# Minibinder design against a carboxymuconolactone decarboxylase family protein

The target is a carboxymuconolactone decarboxylase family protein from Chloroflexota.

Target sequence: MGELTVYSFKVDKEQLDHAKRFFERQGTPLQHSMRDLIGVAADCEKCLELHEEDASLSELQSAFATLLANCKATWYLNSLIREAVMKIAKISKVPLDYISNVLGEAQRVKPAVRRI

Starting binder: SELERRREQLREVIREIIAMFKNFSENYPSSKKYVDKLIKQAEEIKNDPNMDIEKASKQLLVILVTFEFIAYVFVRFSPFFENQ

Modelled complex:
């Protein structure tokens, strides 16, 4: 666990009340949902930061594979995205075992319930 | 040539990615303005006759990272957006 901090900002009260009810209907408190969103955004930004630092293709793919493994809400799409990443790796001649280990290729978990 | 063959292989992957983006925007219409921007970026890479494979690959991964975030938001919070 890293260092924790507090961040606050003003929002429209009616919008906040509606948002709180939305998260209650999902069974997840607002603060948990916001922490999850911040975590996903942070993982995405780390991938972009590596790109800006001119990291190698294999380093970028490894960071993205970690993002995909941690983002369970989109698990169905993650299989399609992982397939695209694997194809890009083949075309770019990045070793597949490096990517397969990070993506958890042998571990595919179907969500219990999903609305489309 | 080998280079042109690899370019065409990557273009085929890009077409698959664009198809995935279009299908997602159909299922999550509120995401369309964000996903369309990614489609445009992907098409620009695909249509470059002088495509640099490594540079294009990195650009595509950035596009896919951005798409993952968009997909997370709209999938996770879809009931909030369902009246758009």
């Amino acid at each position: 666990m890293g260092e924790l901090t507090v961040y606050s900002f003003k929002v429209d009260k009616e919008q906040l009340d509606h948002a709180k009810r939305f998260f209650e209907r999902q069974g997840t408190p607002l603060q948990h949902s916001m922490r999850d969103l911040i975590g996903v955004a942070a993982d995405c930004e780390k991938c972009l930061e590596l790109h800006e630092e001119d990291a190698s293709l294999s380093e970028l793919q490894s960071a993205f594979a970690t993002l995909l493994a941690n983002c369970k809400a989109t698990w169905y799409l993650n299989s399609l995205i992982r397939e695209a990443v694997m194809k890009i790796a083949k075309i770019s001649k990045v070793p597949l075992d490096y990517i397969s280990n990070v993506l958890g290729e042998a571990q595919r978990v179907k969500p219990a319930v999903r609305r489309i | 040539s080998e280079l042109e063959r690899r370019r065409e292989q990557l273009r085929e992957v890009i077409r698959e990615i664009i198809a995935m983006f279009k299908n997602f925007s159909e299922n999550y219409p509120s995401s369309k303005k964000y996903v369309d921007k990614l489609i445009k970026q992907a098409e620009e890479i695909k249509n470059d006759p002088n495509m640099d494979i490594e540079k294009a690959s990195k650009q595509l991964l950035v596009i896919l990272v951005t798409f993952e975030f968009i997909a997370y938001v709209f999938v996770r919070f879809s009931p909030f957006f369902e009246n758009q």

All structures and effects on binding described here are computed predictions, not laboratory measurements.

## Trial 1: L10Y/S57L/R76Q

L10Y/S57L/R76Q ranks far worse than the starting design, which remains the parent (the best design so far). In the parent, binder L10 rests against target I91, while binder S57 and R76 hydrogen-bond to target S92 and S33, respectively. The variant cannot be placed reliably on the target. Leucine cannot supply serine's hydrogen bond and tyrosine may crowd I91, but either explanation is an inference.

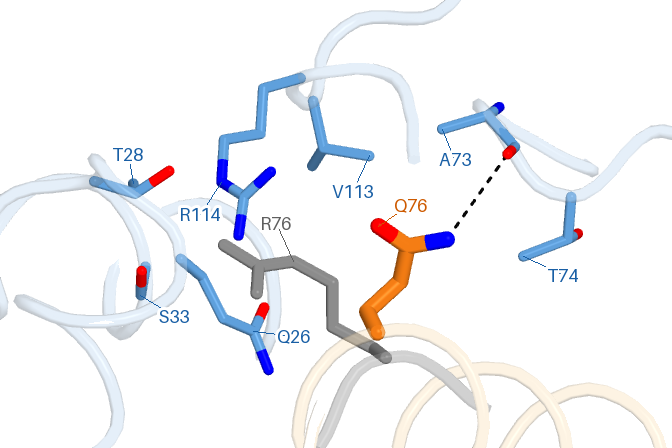
R76Q near target S33, A73 and T74, with the old side chain in gray, the new one in orange and target residues in blue. Throughout, dashed lines are the polar contacts of just the one model drawn; the description keeps to bonds found in a majority of the models.

## Trial 2: R6M/E68Q/F69L

R6M/E68Q/F69L is predicted to bind worse and is dropped. The parent's R6 hydrogen-bonds to the backbone of target I91, its E68 hydrogen-bonds to target T74, and its F69 covers target L37, A41 and C44. The new contacts are unknown because the modelled complex is uncertain. Methionine lacks arginine's hydrogen-bond donors, and leucine may fill the nonpolar patch less completely than phenylalanine.

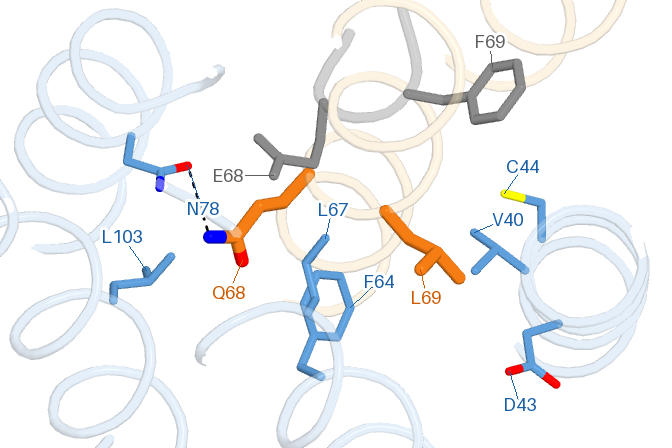
E68Q and F69L among target V40, C44, F64, L67 and N78.

## Trial 3: Y28A/S57W/V62H

The calculation strongly disfavors Y28A/S57W/V62H, so the parent stays. Before mutation, binder Y28 only grazes target R115, binder S57 sits by target L57 and S92, and binder V62 meets target L48 and H51. No dependable binding mode emerges afterward. Replacing two small interface residues on the binder's third helix with rings could keep that helix from seating.

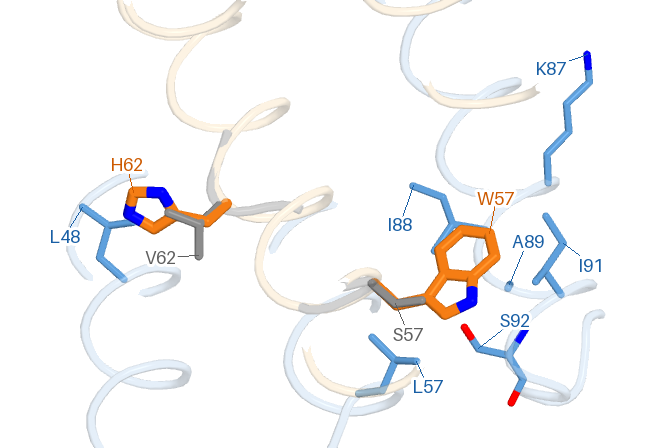
S57W and V62H laid onto the parent's pose, near target L48, L57, I88 and S92.

## Trial 4: Q9W/V65W

Q9W/V65W is predicted to be harmful and is not kept. Binder Q9 lies against target I91, and binder V65 occupies a hydrophobic pocket lined by target C44, C47, F64 and L67. Tryptophan suits nonpolar surroundings but may be too large for this pocket. With the variant's placement unresolved, neither mutation can be singled out.

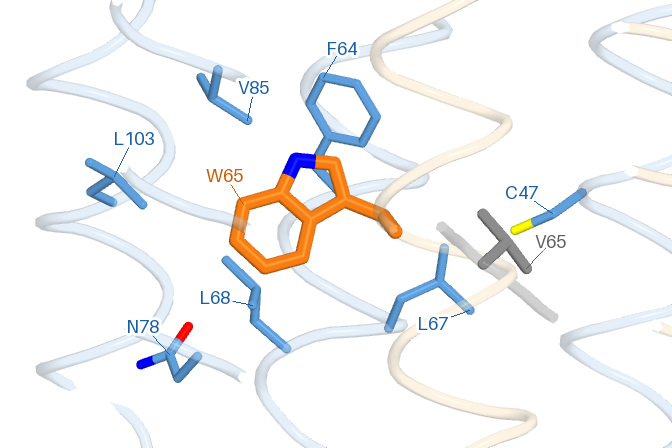
V65W with target C47, F64, L67 and L68.

## Trial 5: I53Y/L61F/F69D

With I53Y/L61F/F69D the design ranks worse, and the parent is retained. The parent's I53 just brushes target I91 and S92, whereas its L61 nestles among target L57, Q61 and V85. The variant has no trustworthy docked structure. One plausible cost is F69D, which would put a charge against target L37, A41 and C44, where little could replace the water a carboxylate gives up.

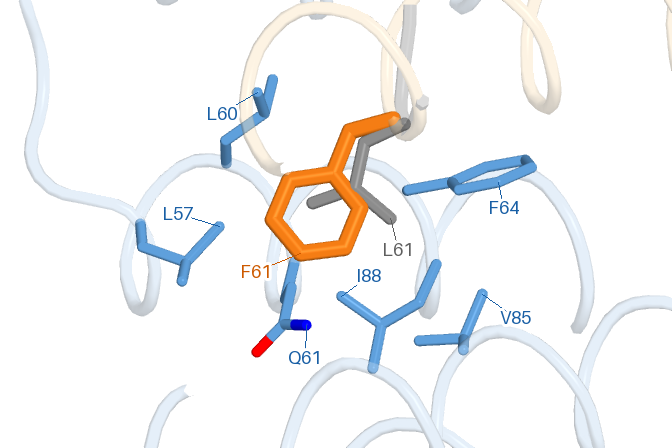
L61F superimposed on the parent's pose, with target L57, Q61, F64 and V85.

## Trial 6: V62L/V65L/F77R

V62L/V65L/F77R is disfavored by the calculation and set aside. The two binder valines face the target surface around C47, L48 and H51, and binder F77 joins the aromatic target residues F22 and F23. The variant's geometry is too uncertain to interpret. Leucine keeps valine's nonpolar character but changes its reach and branching, while arginine brings charge to an aromatic cluster, so shape or polarity could be responsible.

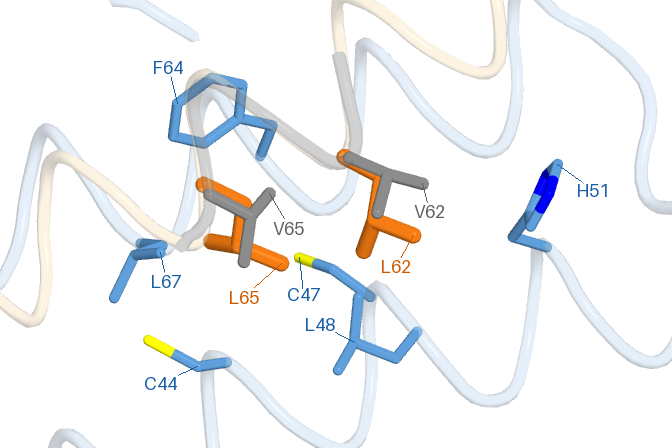
V65L and V62L placed on the parent's pose, beside target C44, C47, L48, H51 and F64.

## Trial 7: E68H

E68H is predicted to bind better and becomes the parent. Binder E68 lies against target L67, L68 and C71 and hydrogen-bonds to target T74. Histidine keeps that packing, adds target F64 and hydrogen-bonds to target N78 instead. Nearby, binder V65 gains contact with target L48.

As the only change, this mutation earns the credit. The likely reason is that a mostly neutral ring is easier to bury among hydrophobic residues than a carboxylate, yet can still satisfy a polar partner.

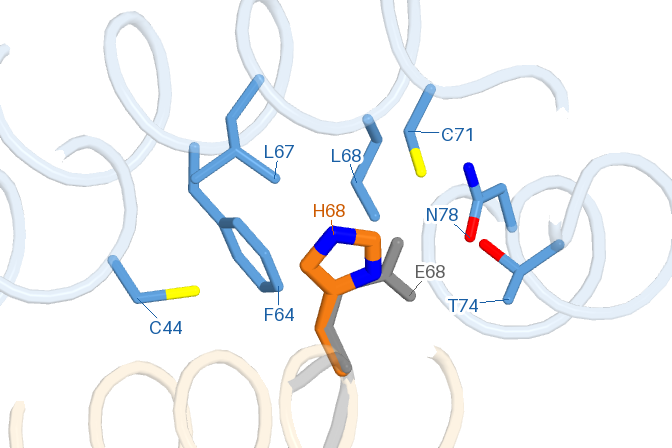
E68H surrounded by target F64, L67, L68, C71, T74 and N78.

## Trial 8: K58N/V65M/R76M

K58N/V65M/R76M is predicted to be damaging and is discarded. In the parent, binder K58 forms a salt bridge with target D54 and a hydrogen bond to the backbone of target A55. Binder R76 similarly engages target D36 and S33. Neutral replacements cannot form these salt bridges, and methionine is longer than the valine it replaces. Which change matters is unclear, since the variant is not convincingly positioned.

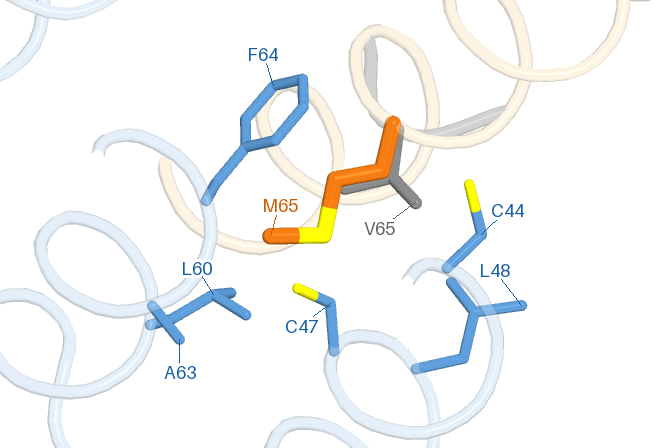
V65M overlaid on the parent's pose, with target C44, C47, L48 and F64.

## Trial 9: F67A/F69E

F67A/F69E ranks far worse, leaving the parent unchanged. Binder F67 contacts target L77 and I81, and binder F69 spans target L37, V40, A41 and C44. The prediction yields no reliable complex for the variant. Alanine removes one ring and glutamate swaps the other for a charge, so lost hydrophobic burial is the probable cause. This echoes trial 5, although neither trial isolates the acid at binder position 69.

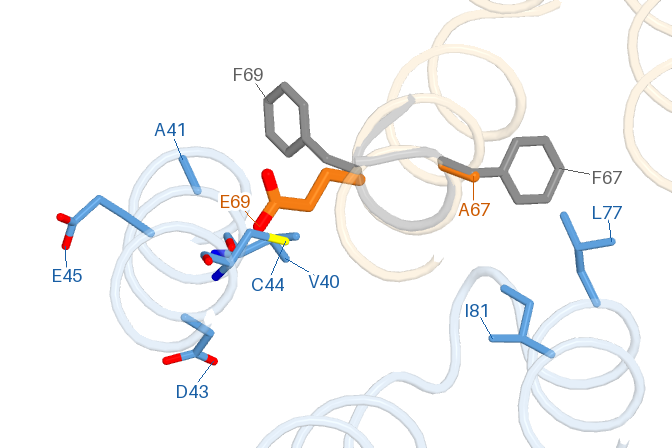
F69E and F67A laid onto the parent's pose, near target V40, A41, C44, L77 and I81.

## Trial 10: Q9Y/V65Y/H68W

Predicted binding is far worse with Q9Y/V65Y/H68W, and none of these mutations is kept. The parent's Q9 touches target I91, while its V65 and H68, a helical turn apart, both contact target F64. Enlarging these two neighbors together may overfill the site and disrupt the histidine's hydrogen bond to target N78. The variant's arrangement is too doubtful to confirm this.

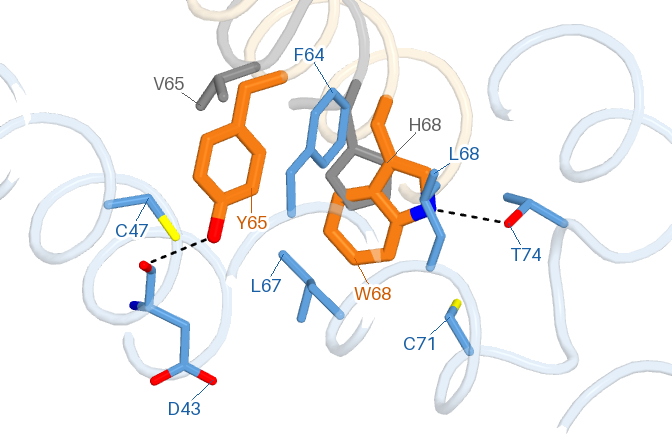
H68W and V65Y with target C47, F64, L67, L68 and C71.

## Trial 11: M20L/V62T/Y72W

The calculation disfavors M20L/V62T/Y72W, and the parent stands. Binder L20 retains methionine's contact with target L80 but no longer reaches I81. Binder T62 keeps valine's partners, target L48 and H51, while introducing a hydroxyl. Binder W72 trades target A73 for D36 and T74, and binder F77 loses target L37. Thinner hydrophobic packing and a partly buried polar group may both contribute.

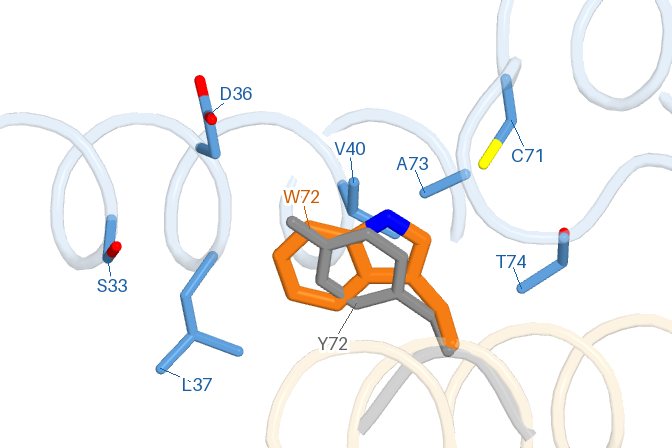
Y72W beside target D36, L37, V40, C71, A73 and T74.

## Trial 12: V65I/F81L

V65I/F81L is predicted to be advantageous, and both mutations carry forward. Binder I65 touches the same target residues as valine: C44, C47, L48 and F64. Binder position 81 has no persistent target contact before or after, so the contacts alone do not explain the gain. Isoleucine may fill the pocket more snugly by adding one carbon while keeping valine's beta branching, but F81L could also contribute.

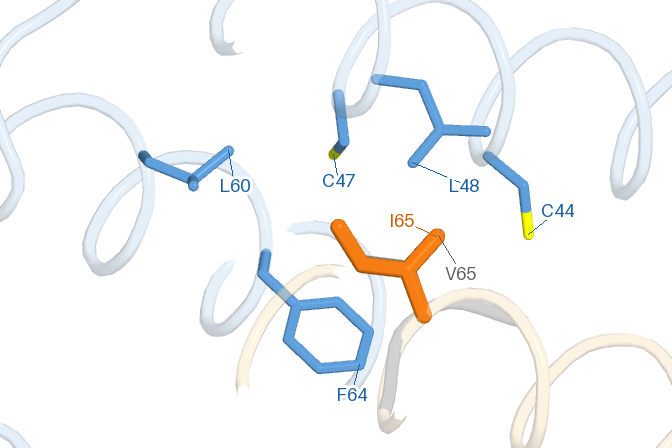
V65I among target C44, C47, L48, L60 and F64.

## Trial 13: Q9E/A71K/E82D

Q9E/A71K/E82D ranks better and gives the next parent. Binder A71 touches only target L77, whereas lysine lies along target T74 and L77 and hydrogen-bonds to T74 and N78. Binder E9 still meets target I91, and binder position 82 remains without a lasting contact. Meanwhile, binder H68 loses its hydrogen bond to target N78, and binder F67 and Y72 lose target L77 and C71, respectively.

Lysine is the likeliest contributor, though it is not tested alone. Its nonpolar stem and polar tip suit a patch that mixes leucine with hydrogen-bond acceptors.

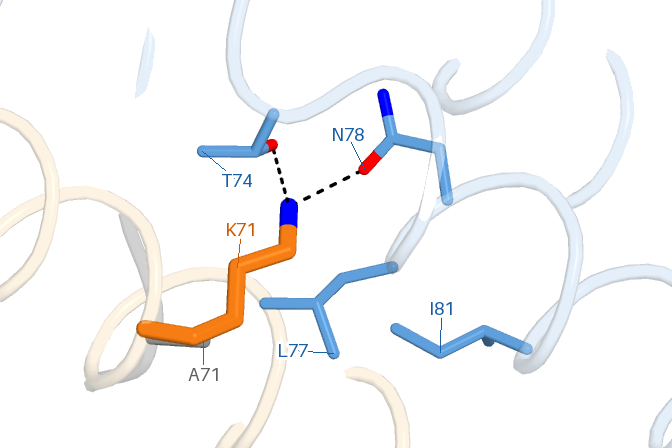
A71K with target T74, L77, N78 and I81.

## Trial 14: V62I/R76K

V62I/R76K is predicted to bind worse and is not adopted. Binder I62 contacts target L48 and H51 just as valine does. Binder K76 gives up arginine's hydrogen bond to target S33 and salt bridge with target D36, and only skims target F22 and A73. The cost could come from those lost polar contacts or from the isoleucine's added bulk.

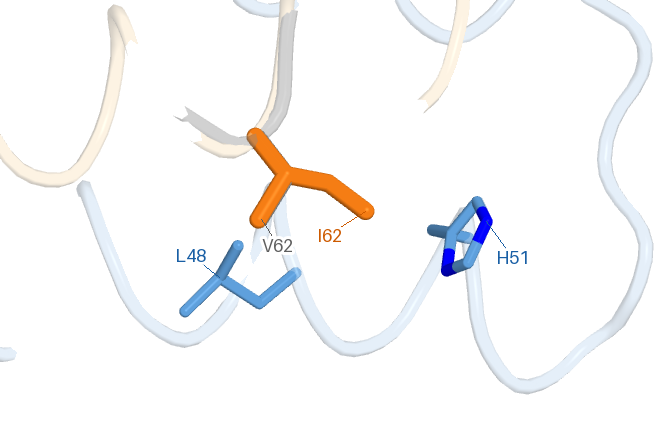
V62I next to target L48 and H51.

## Trial 15: E2D/T66Q/R76K

E2D/T66Q/R76K is favored by the calculation, and all three mutations are kept. Binder position 2 has only a glancing contact with target K93 in either form, and binder position 66 has no consistent partner. Binder K76 again loses target S33 and D36, with no stable replacement. The contacts do not account for the improvement.

The arginine's polar contacts are evidently dispensable in this combination. That makes V62I the more likely liability in trial 14, unless E2D or T66Q offsets a cost of R76K here.

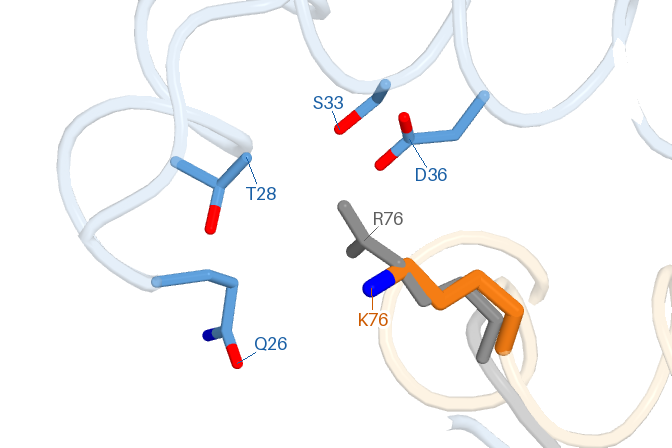
R76K with target Q26, T28, S33 and D36.

## Trial 16: E9Y/Y28F/V75I

E9Y/Y28F/V75I ranks worse, so the parent is kept. Binder Y9 stays against target I91, binder I75 retains target T74, and both F28 and I75 newly reach target I116. Elsewhere, binder M20 gains target L77 while binder I53 loses target S92. These shifts offer no clear cause, and they show that extra contacts need not improve predicted binding.

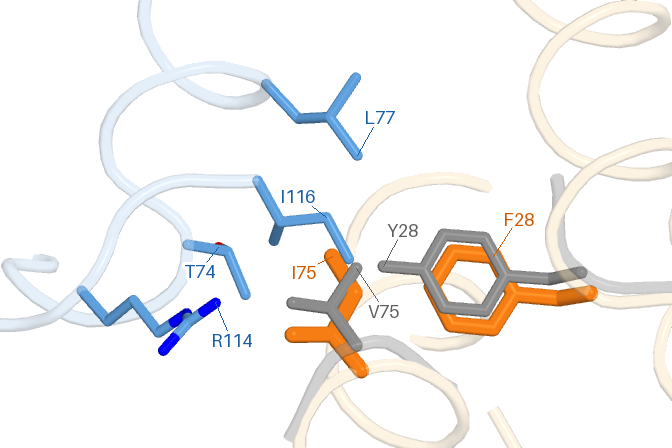
V75I and Y28F near target T74, L77, R114 and I116.

## The final design

The best design comes from trial 15. It carries E2D/Q9E/V65I/T66Q/E68H/A71K/R76K/F81L/E82D, ranks far better than the start and has a confidently predicted interface.

Final binder: SDLERRREELREVIREIIAMFKNFSENYPSSKKYVDKLIKQAEEIKNDPNMDIEKASKQLLVILIQFHFIKYVFVKFSPFLDNQ

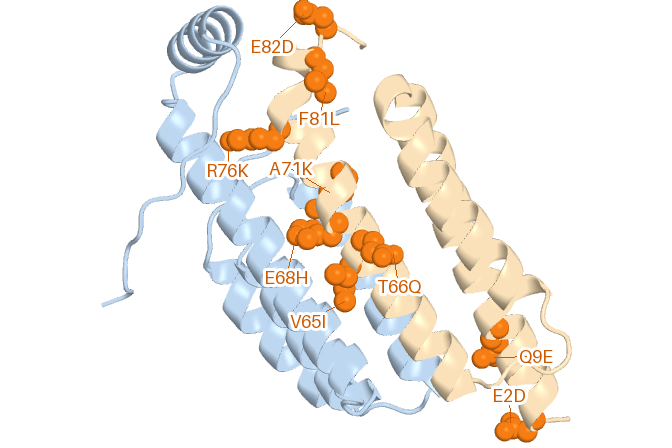
The whole final complex, with the target in pale blue, the binder in pale orange and side chains that differ from the start as orange spheres.

## What this target wants from a binder

The predictions favor a largely hydrophobic interface centered on the binder's third helix. Compact branched side chains suit binder positions 62 and 65: valine against target L48 and H51, and isoleucine among target C44, C47, L48 and F64. Binder L60, L61 and L64 extend this surface, and the aromatic binder residues F67, F69, Y72, F77 and F80 cover patches around target I81, L37 and F22. The first helix adds L10, V13, I17, M20 and F24 along the target stretch from L77 to I91.

Polar groups are favored where the target complements them. Histidine is preferred to glutamate at binder position 68, the only gain traced to a single mutation. In the best design, lysine at binder position 71 reaches target T74 and N78, while binder E16 and K58 form salt bridges with target K87 and D54. Binder position 76 need not keep its salt bridge.

The predictions disfavor designs with acids at binder position 69, large aromatics at 65, bulky residues at 57 or any of the tested replacements for valine at 62. Each of these appears only alongside other mutations, so they are patterns to avoid, with their individual effects still uncertain.